A tyrosine in a loop between helices marked one end of the site on the target, a four helix bundle protein from Terrabacteria group bacterium ANGP1. Beside it stretched a helical surface of small and nonpolar residues, bordered by charged ones.

Target sequence: MESMDLVEQVYQASRTFPRREDFGLTSQMRRAAVSVSANIAEGCGRYHTREFIQFLYTSRGSLFELMTLLDLSARLKYLADTEYMVLREKCEGILAGLSALLRSLEARIR

Starting binder, a 66-residue minibinder: DLDADVVRLAARLLIQFAKGYKNEEARRILERLEELVADPELFEKNIEEVKKLARQFAEIVRKEIQ

Predicted starting complex, target first:
Amino acid sequence: MESMDLVEQVYQASRTFPRREDFGLTSQMRRAAVSVSANIAEGCGRYHTREFIQFLYTSRGSLFELMTLLDLSARLKYLADTEYMVLREKCEGILAGLSALLRSLEARIR
Amino acid sequence: DLDADVVRLAARLLIQFAKGYKNEEARRILERLEELVADPELFEKNIEEVKKLARQFAEIVRKEIQ
Repeated sequence: MESMDLVEQVYQASRTFPRREDFGLTSQMRRAAVSVSANIAEGCGRYHTREFIQFLYTSRGSLFELMTLLDLSARLKYLADTEYMVLREKCEGILAGLSALLRSLEARIR
Repeated sequence: DLDADVVRLAARLLIQFAKGYKNEEARRILERLEELVADPELFEKNIEEVKKLARQFAEIVRKEIQ
């Protein structure tokens, strides 16, 4: 599947947001998107399963935040409906992958 | 200890979701990760390098978060 990654897509979509959002919604969305991948990477580099699980939960939290901000951006008309739907679907796919990985790891520590 | 298949899945998720990140150093790390996880035999021999690369990626992107 050759698609633009989530971080790149969030940056591109938010380029046209009003400048008054530079340190508000735009900044928050971009930080949330980067945090999703950063926390997966941090967990991947750990030796202990419990640490990995913590980072993956944090990543999922950032993903929920991003999804909330995408919803808000669409309601405010900063995102076209088609852009919103593409980004939302991408987030839902990532959520499914993260949740499956978390279920697998939780099963290993029981 | 994390087992190898869990680490490989996490690295594939990372690559899938962060591919194309604009920072050139981070991009090169993702390219190396992609190379290592594509072949199960190569991955098994290089698990510690994969973990190290992932830590380096996280460090770079966290420094860029403002």

All structures, and all judgments of whether binding rose, fell or held steady, were computed rather than measured.

The starting binder laid its first and third helices against the target. In the first, Val6 and Ala10 met target Phe52, Leu14 met Ser37 and Ala41, and Phe17 reached Ile94. The third ran along the target from Gly45 to Arg31. Each candidate was made from, and compared with, the template, meaning the best design up to that point. Mutations always refer to the binder.

Under Leu2→Ala, predicted affinity barely moved. Leu2, in the binder's N-terminal loop, had rested on target Thr49 and Phe52. Alanine kept only Phe52, and the salt bridge from binder Asp5 to target Arg108 disappeared. Neither lost contact seemed essential, and the template was unchanged.

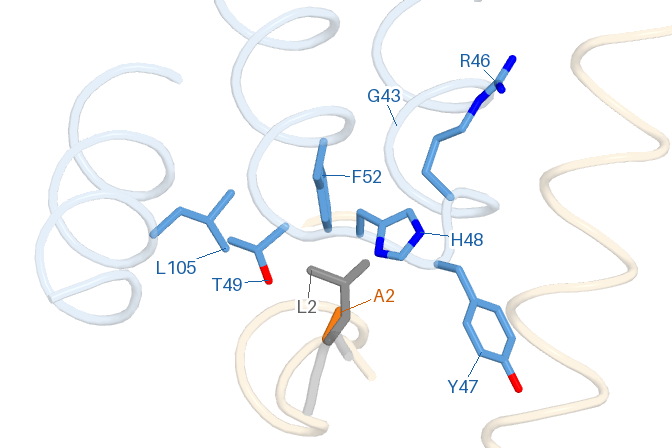
Leu2→Ala near target Thr49 and Phe52, with the old side chain in gray, the new one in orange and target residues in blue. Here and below, any dashes link polar atoms that lie close in one sampled model; the text goes by what most predictions agree on, which may be fewer bonds.

Phe17→Glu + Ala58→Met was a probable impairment of binding, and the pair was discarded. Phe17, in the first helix, had touched target Ile94 and made a backbone hydrogen bond with Leu6, while Ala58, in the third, had lain against target Ala41 and Glu42. The candidate could not be placed reliably. Either a charge among nonpolar groups or a long side chain in a tight space could have been responsible.

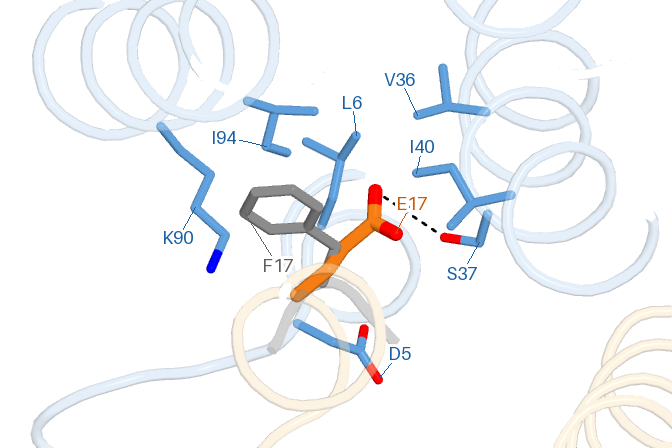
Phe17→Glu with target Leu6, Val36, Ser37, Ile40 and Ile94.

The mutant Leu14→Val was predicted to be affinity-neutral and was not retained. In the first helix, the shorter side chain kept target Ala41 and exchanged Ser37 for Ile40, while binder Asp1 gained a backbone hydrogen bond with target Tyr47. One branched aliphatic residue apparently served about as well as the other.

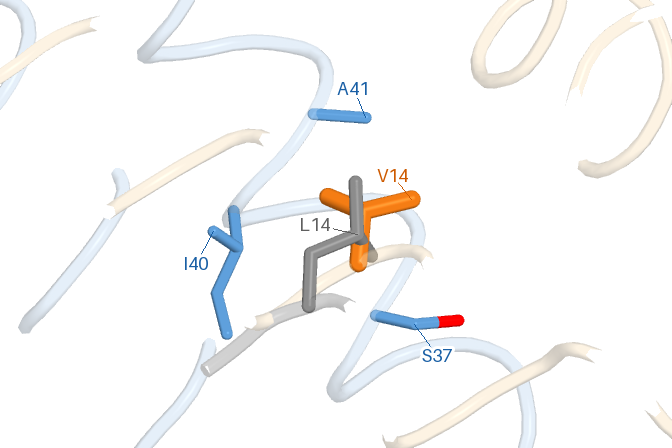
Leu14→Val with target Ser37, Ile40 and Ala41.

With Asp1→Tyr, predicted affinity rose, and this candidate became the template. The terminal aspartate had only grazed target Tyr47 and Thr49, whereas tyrosine settled against His48, offering a broad aromatic surface to the loop. Further along, binder Val7 reached target Cys44, Leu13 reached Gly97, and Phe17 added a backbone hydrogen bond with target Val7. Better seating of the whole first helix may have outweighed the loss of binder Asp5's salt bridge to Arg108.

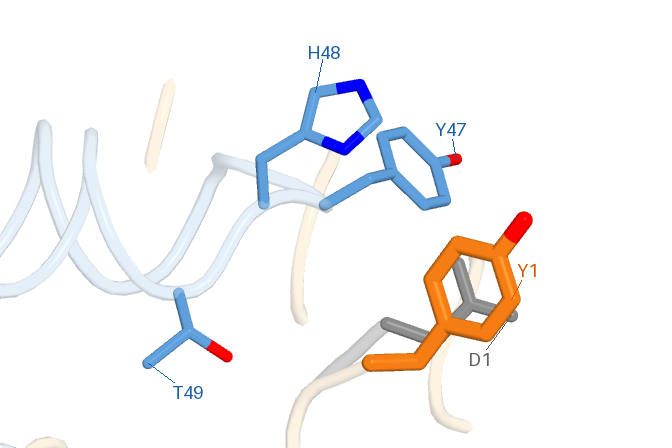
Asp1→Tyr with target Tyr47, His48 and Thr49.

Arg62→Tyr probably weakened binding and was set aside. From the third helix, arginine had lain against target Ala38, hydrogen-bonded to Asn39 and formed a salt bridge with Glu42. No dependable pose emerged with tyrosine. A rigid, neutral ring presumably could not replace a flexible, positively charged side chain beside the glutamate.

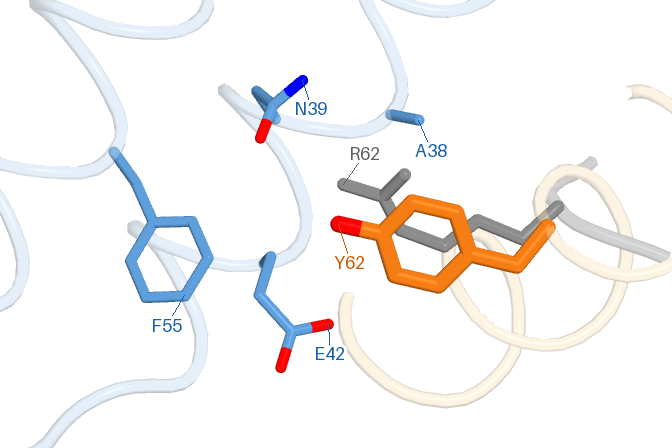
Arg62→Tyr with target Ala38, Asn39 and Glu42.

Tyr1→Leu + Lys19→Ala was classed as affinity-reducing in the prediction and was dropped. Leucine left target His48 for Tyr47 and made a backbone hydrogen bond to Thr49. In the loop after the first helix, Ala19 preserved lysine's backbone bond to target Asp5, and Lys22 gained contact with target Glu8. However, binder Val7 lost Cys44, Phe17 lost its bond with target Val7, and Lys51 lost its bond to the Arg46 backbone. This partly reversed the gains seen with Tyr1, although neither mutation could be blamed alone.

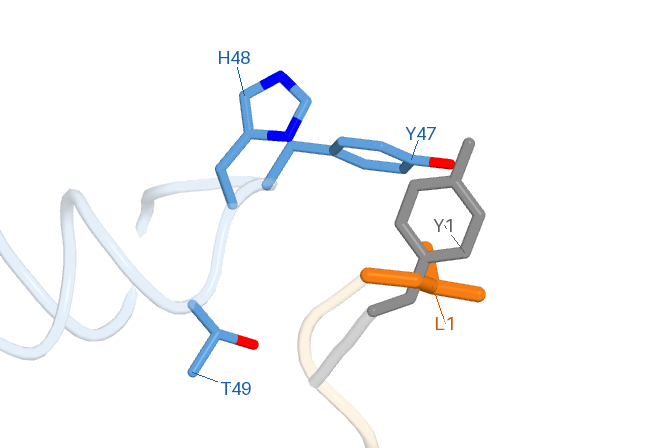
Tyr1→Leu with target Tyr47, His48 and Thr49.

Under Ala58→Lys, predicted affinity fell, so the template stood. Alanine had sat against target Glu42, and the lysine candidate had no reliable pose. Although lysine can pair with glutamate, the helices probably approached too closely here to admit it, an explanation that also suited the earlier methionine.

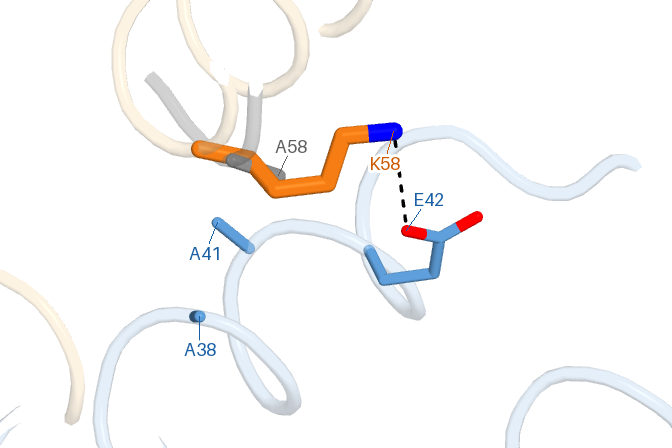
Ala58→Lys with target Ala38, Ala41 and Glu42.

Leu2→Trp was a probable impairment, and a large one. Leucine's contacts with target Thr49 and Phe52 gave way to a complex that could not be modelled with confidence. Since alanine had been tolerated, this position seemed to forgive lost volume much more readily than the bulk of an indole ring. Leucine stayed.

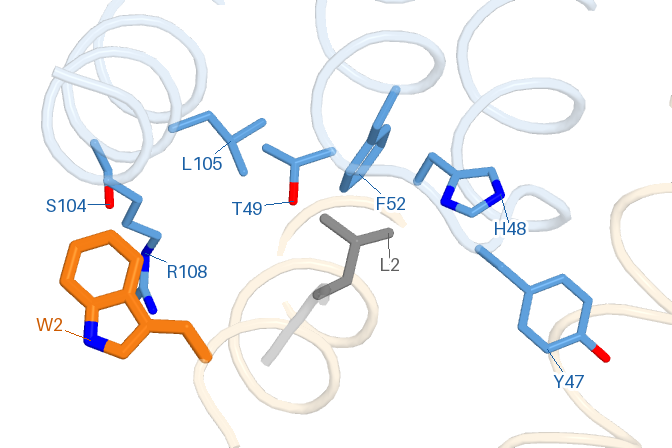
Leu2→Trp, laid onto the earlier design's pose, with target Tyr47, Thr49, Phe52 and Leu105.

Val61→Phe was predicted to be strongly affinity-reducing and was rejected. Valine, late in the third helix, had fitted against target Val34 and Ala38, and no convincing pose was found with phenylalanine. Both residues are hydrophobic, so the likely difficulty was size, with the ring holding the helices apart.

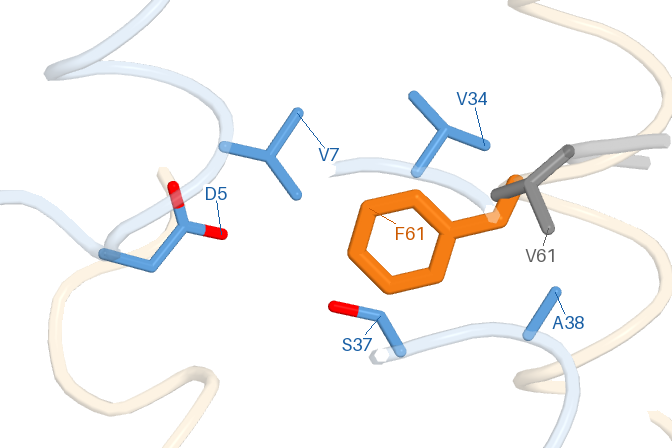
Val61→Phe with target Val34, Ser37 and Ala38.

With Phe17→Val, predicted affinity climbed sharply, giving a new template. Phenylalanine had spread over target Leu6, Val7, Ala33, Val36, Ser37 and Ile94. Valine gave up side-chain contact with Val7 and Ala33 but kept the rest, along with the backbone hydrogen bonds to Leu6 and Val7. The contacts alone did not explain so large a gain, though a compact nonpolar group may have filled the pocket with less crowding.

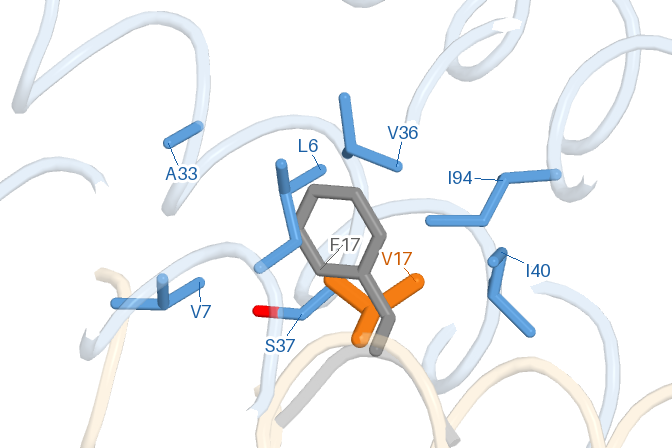
Phe17→Val with target Leu6, Val7, Ala33, Val36, Ser37 and Ile94.

Lys19→Arg probably made no difference to binding and was not carried forward. In this template, lysine only brushed target Asp5, whereas arginine made a backbone hydrogen bond to it. The exchange conserved the positive charge, and the bond required no particular side chain, as alanine had also formed it.

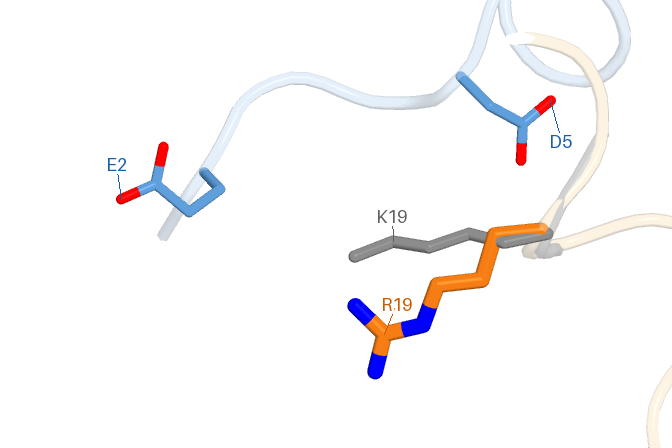
Lys19→Arg with target Glu2 and Asp5.

The mutant Gly20→His + Lys51→Trp was computed to be affinity-reducing and was discarded. His20 kept the loop's backbone bond to target Asp5. In the third helix, Trp51 still lay against target Gly45 and Tyr47 but lacked lysine's hydrogen bond to the Arg46 backbone, and binder Glu48 lost both its hydrogen bond and its packing with Tyr47. A weaker polar grip on the target loop was a plausible cause, though replacing the flexible glycine might also have mattered.

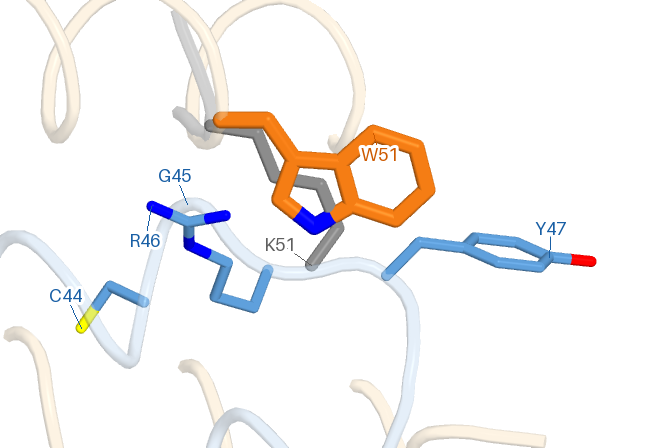
Lys51→Trp with target Gly45, Arg46 and Tyr47.

Under Val17→Ala + Arg55→Trp, predicted affinity dropped steeply, and the template was kept. Alanine retained only target Ser37 and the backbone bond with Leu6. In the third helix, tryptophan abandoned arginine's packing and hydrogen bond at target Gly45 for Glu42 and Arg46. Binder Gln16 reached Ile94, but Gly20 lost its bond to target Asp5, Glu48 its packing on Tyr47, and Lys51 its bond to Arg46. An underfilled pocket and a disturbed loop could both have contributed.

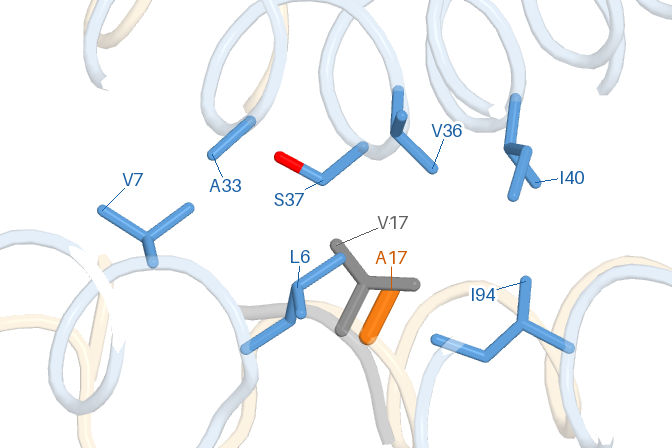
Val17→Ala with target Leu6, Val36, Ser37 and Ile94.

Leu2→Ile + Ala4→Pro was a probable improvement and became the template. By this stage Leu2 had no persistent contact with the target, whereas Ile2 nestled against target Tyr47, His48, Thr49 and Phe52. Binder Ala10 also gained target Leu101. Position 4 made no steady contact before or after, but proline is well suited to a helix's first turn and may have steadied it. The benefit could not be divided between the two mutations.

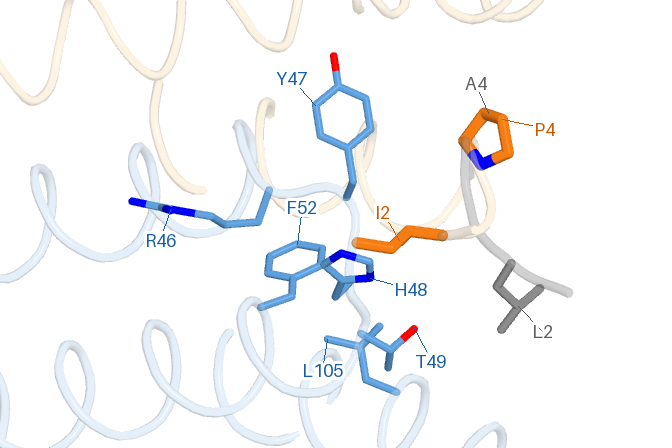
Leu2→Ile + Ala4→Pro, with the old binder laid onto the new pose, beside target Tyr47, His48, Thr49 and Phe52.

Leu13→Asn was classed as strongly affinity-reducing in the prediction and was rejected. From the first helix, leucine had filled a nonpolar patch formed by target Ile40, Ile94, Gly97 and Leu98, which asparagine scarcely reached. Binder Val6 gained Arg108 and Leu9 gained Leu101, but Val17 lost its bond with target Val7, Gly20 lost its bond to target Asp5, and Lys19 switched to that residue's backbone. The short, polar amide probably removed a hydrophobic anchor.

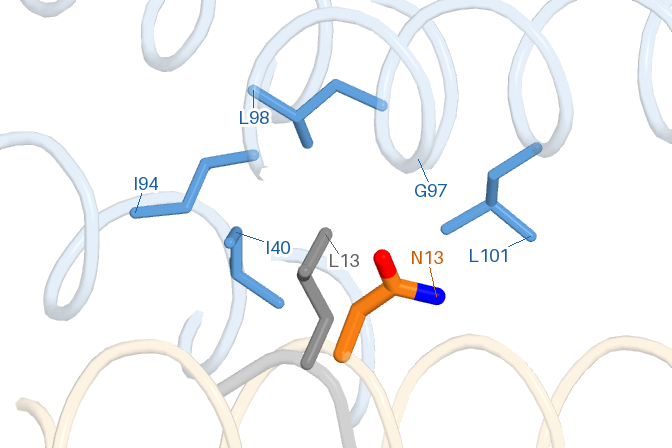
Leu13→Asn with target Ile40, Ile94, Gly97, Leu98 and Leu101.

With Asp3→Glu + Leu14→Met, predicted affinity declined, and neither mutation was kept. Locally, little seemed amiss: Glu3 preserved the N-terminal loop's salt bridge with target Arg108, and Met14 added Ile40 to Ser37 and Ala41. Yet binder Glu48 let go of target Tyr47, and Lys51 lost its bond to Arg46. Either longer side chain might have shifted the binder enough to loosen these distant contacts.

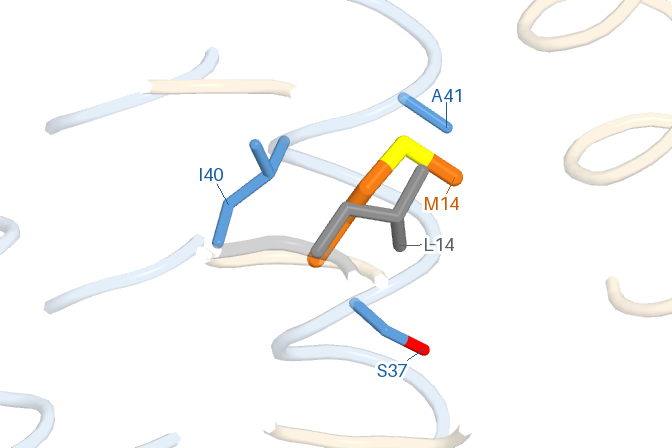
Leu14→Met with target Ser37, Ile40 and Ala41.

Lys51→Arg + Ala54→Ser probably left binding as it was, and the template remained. Arginine reproduced lysine's contacts with target Gly45 and Tyr47 and its hydrogen bond to the Arg46 backbone. One helical turn away, serine sat against target Ala41 and Cys44 as alanine had. Keeping a long, basic side chain at one position and a small one at the other apparently sufficed.

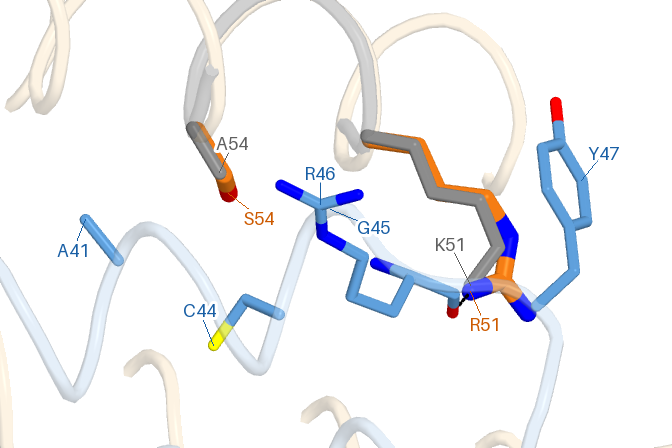
Lys51→Arg + Ala54→Ser with target Ala41, Cys44, Gly45, Arg46 and Tyr47.

The mutant Val17→Thr was predicted to be affinity-reducing and was not adopted. Threonine kept both backbone hydrogen bonds and the contact with target Ile94, but lost the packing against Leu6, Val36 and Ser37. Because threonine is nearly valine's shape, with a hydroxyl replacing a methyl group, the result suggested that the pocket preferred nonpolar character as well as compactness.

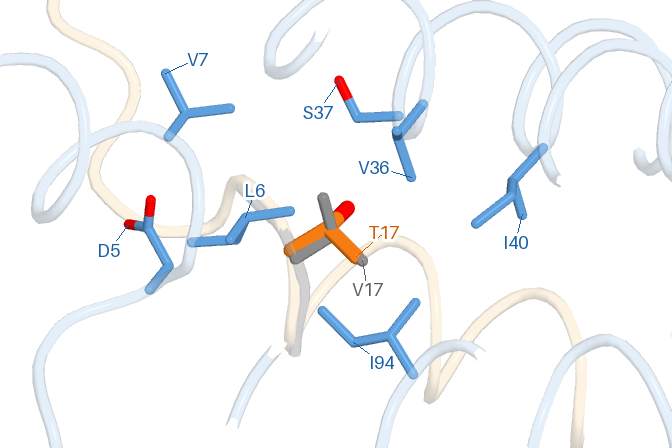
Val17→Thr with target Leu6, Val36, Ser37 and Ile94.

Under Asp3→Leu + Arg55→Ala, predicted affinity went down, and the pair was discarded. Leucine still touched target Arg108 but could not form the salt bridge. Alanine lost arginine's hold on target Gly45 and merely grazed Ala41, while binder Glu48 lost Tyr47 and Lys51 lost Gly45. Polar attachments had been removed from separate parts of the site, and either loss could have explained the decline.

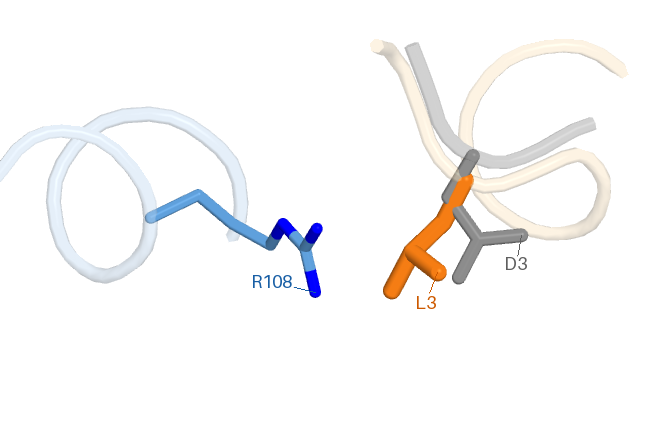
Asp3→Leu with target Arg108.

The best design overall carried Asp1→Tyr, Leu2→Ile, Ala4→Pro and Phe17→Val. It had a confidently modelled interface and was predicted to bind far better than the starting binder.

Final sequence: YIDPDVVRLAARLLIQVAKGYKNEEARRILERLEELVADPELFEKNIEEVKKLARQFAEIVRKEIQ

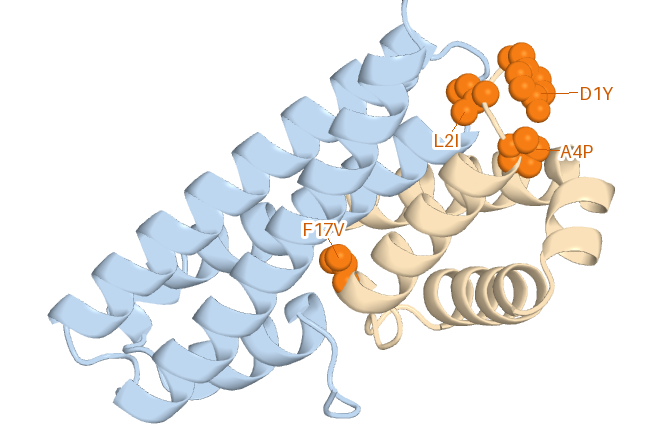
The final complex, with the target in pale blue, the binder in pale orange and the side chains that differ from the start as orange spheres.

For this target, the predictions favored nonpolar side chains of moderate size along the binder's first helix. Leu13 covered the patch around target Ile40, Ile94 and Leu98, and Val17 fitted among target Leu6, Val36 and Ile94 better than phenylalanine or threonine. Position 14 accepted leucine or valine. At the N-terminus, tyrosine was preferred to aspartate at position 1, although it had no steady contact in the final model, and Ile2, introduced together with Pro4, met the target loop and Phe52.

Along the third helix, the predictions favored small residues at positions 54 and 58 and a compact valine at 61, facing the target surface from Val34 to Cys44. Polar contacts bordered this core: binder Asp3 with target Arg108, Glu48 with Tyr47, Lys51 and Arg55 with the backbone of Arg46 and Gly45, and Arg62 with Asn39 and Glu42. Of these, only Arg62 was changed alone, so the case for the others was less direct. The changes to avoid, as predicted, were bulky or long side chains at positions 2, 58 and 61, polar ones at 13 and 17, and an aromatic ring in place of Arg62.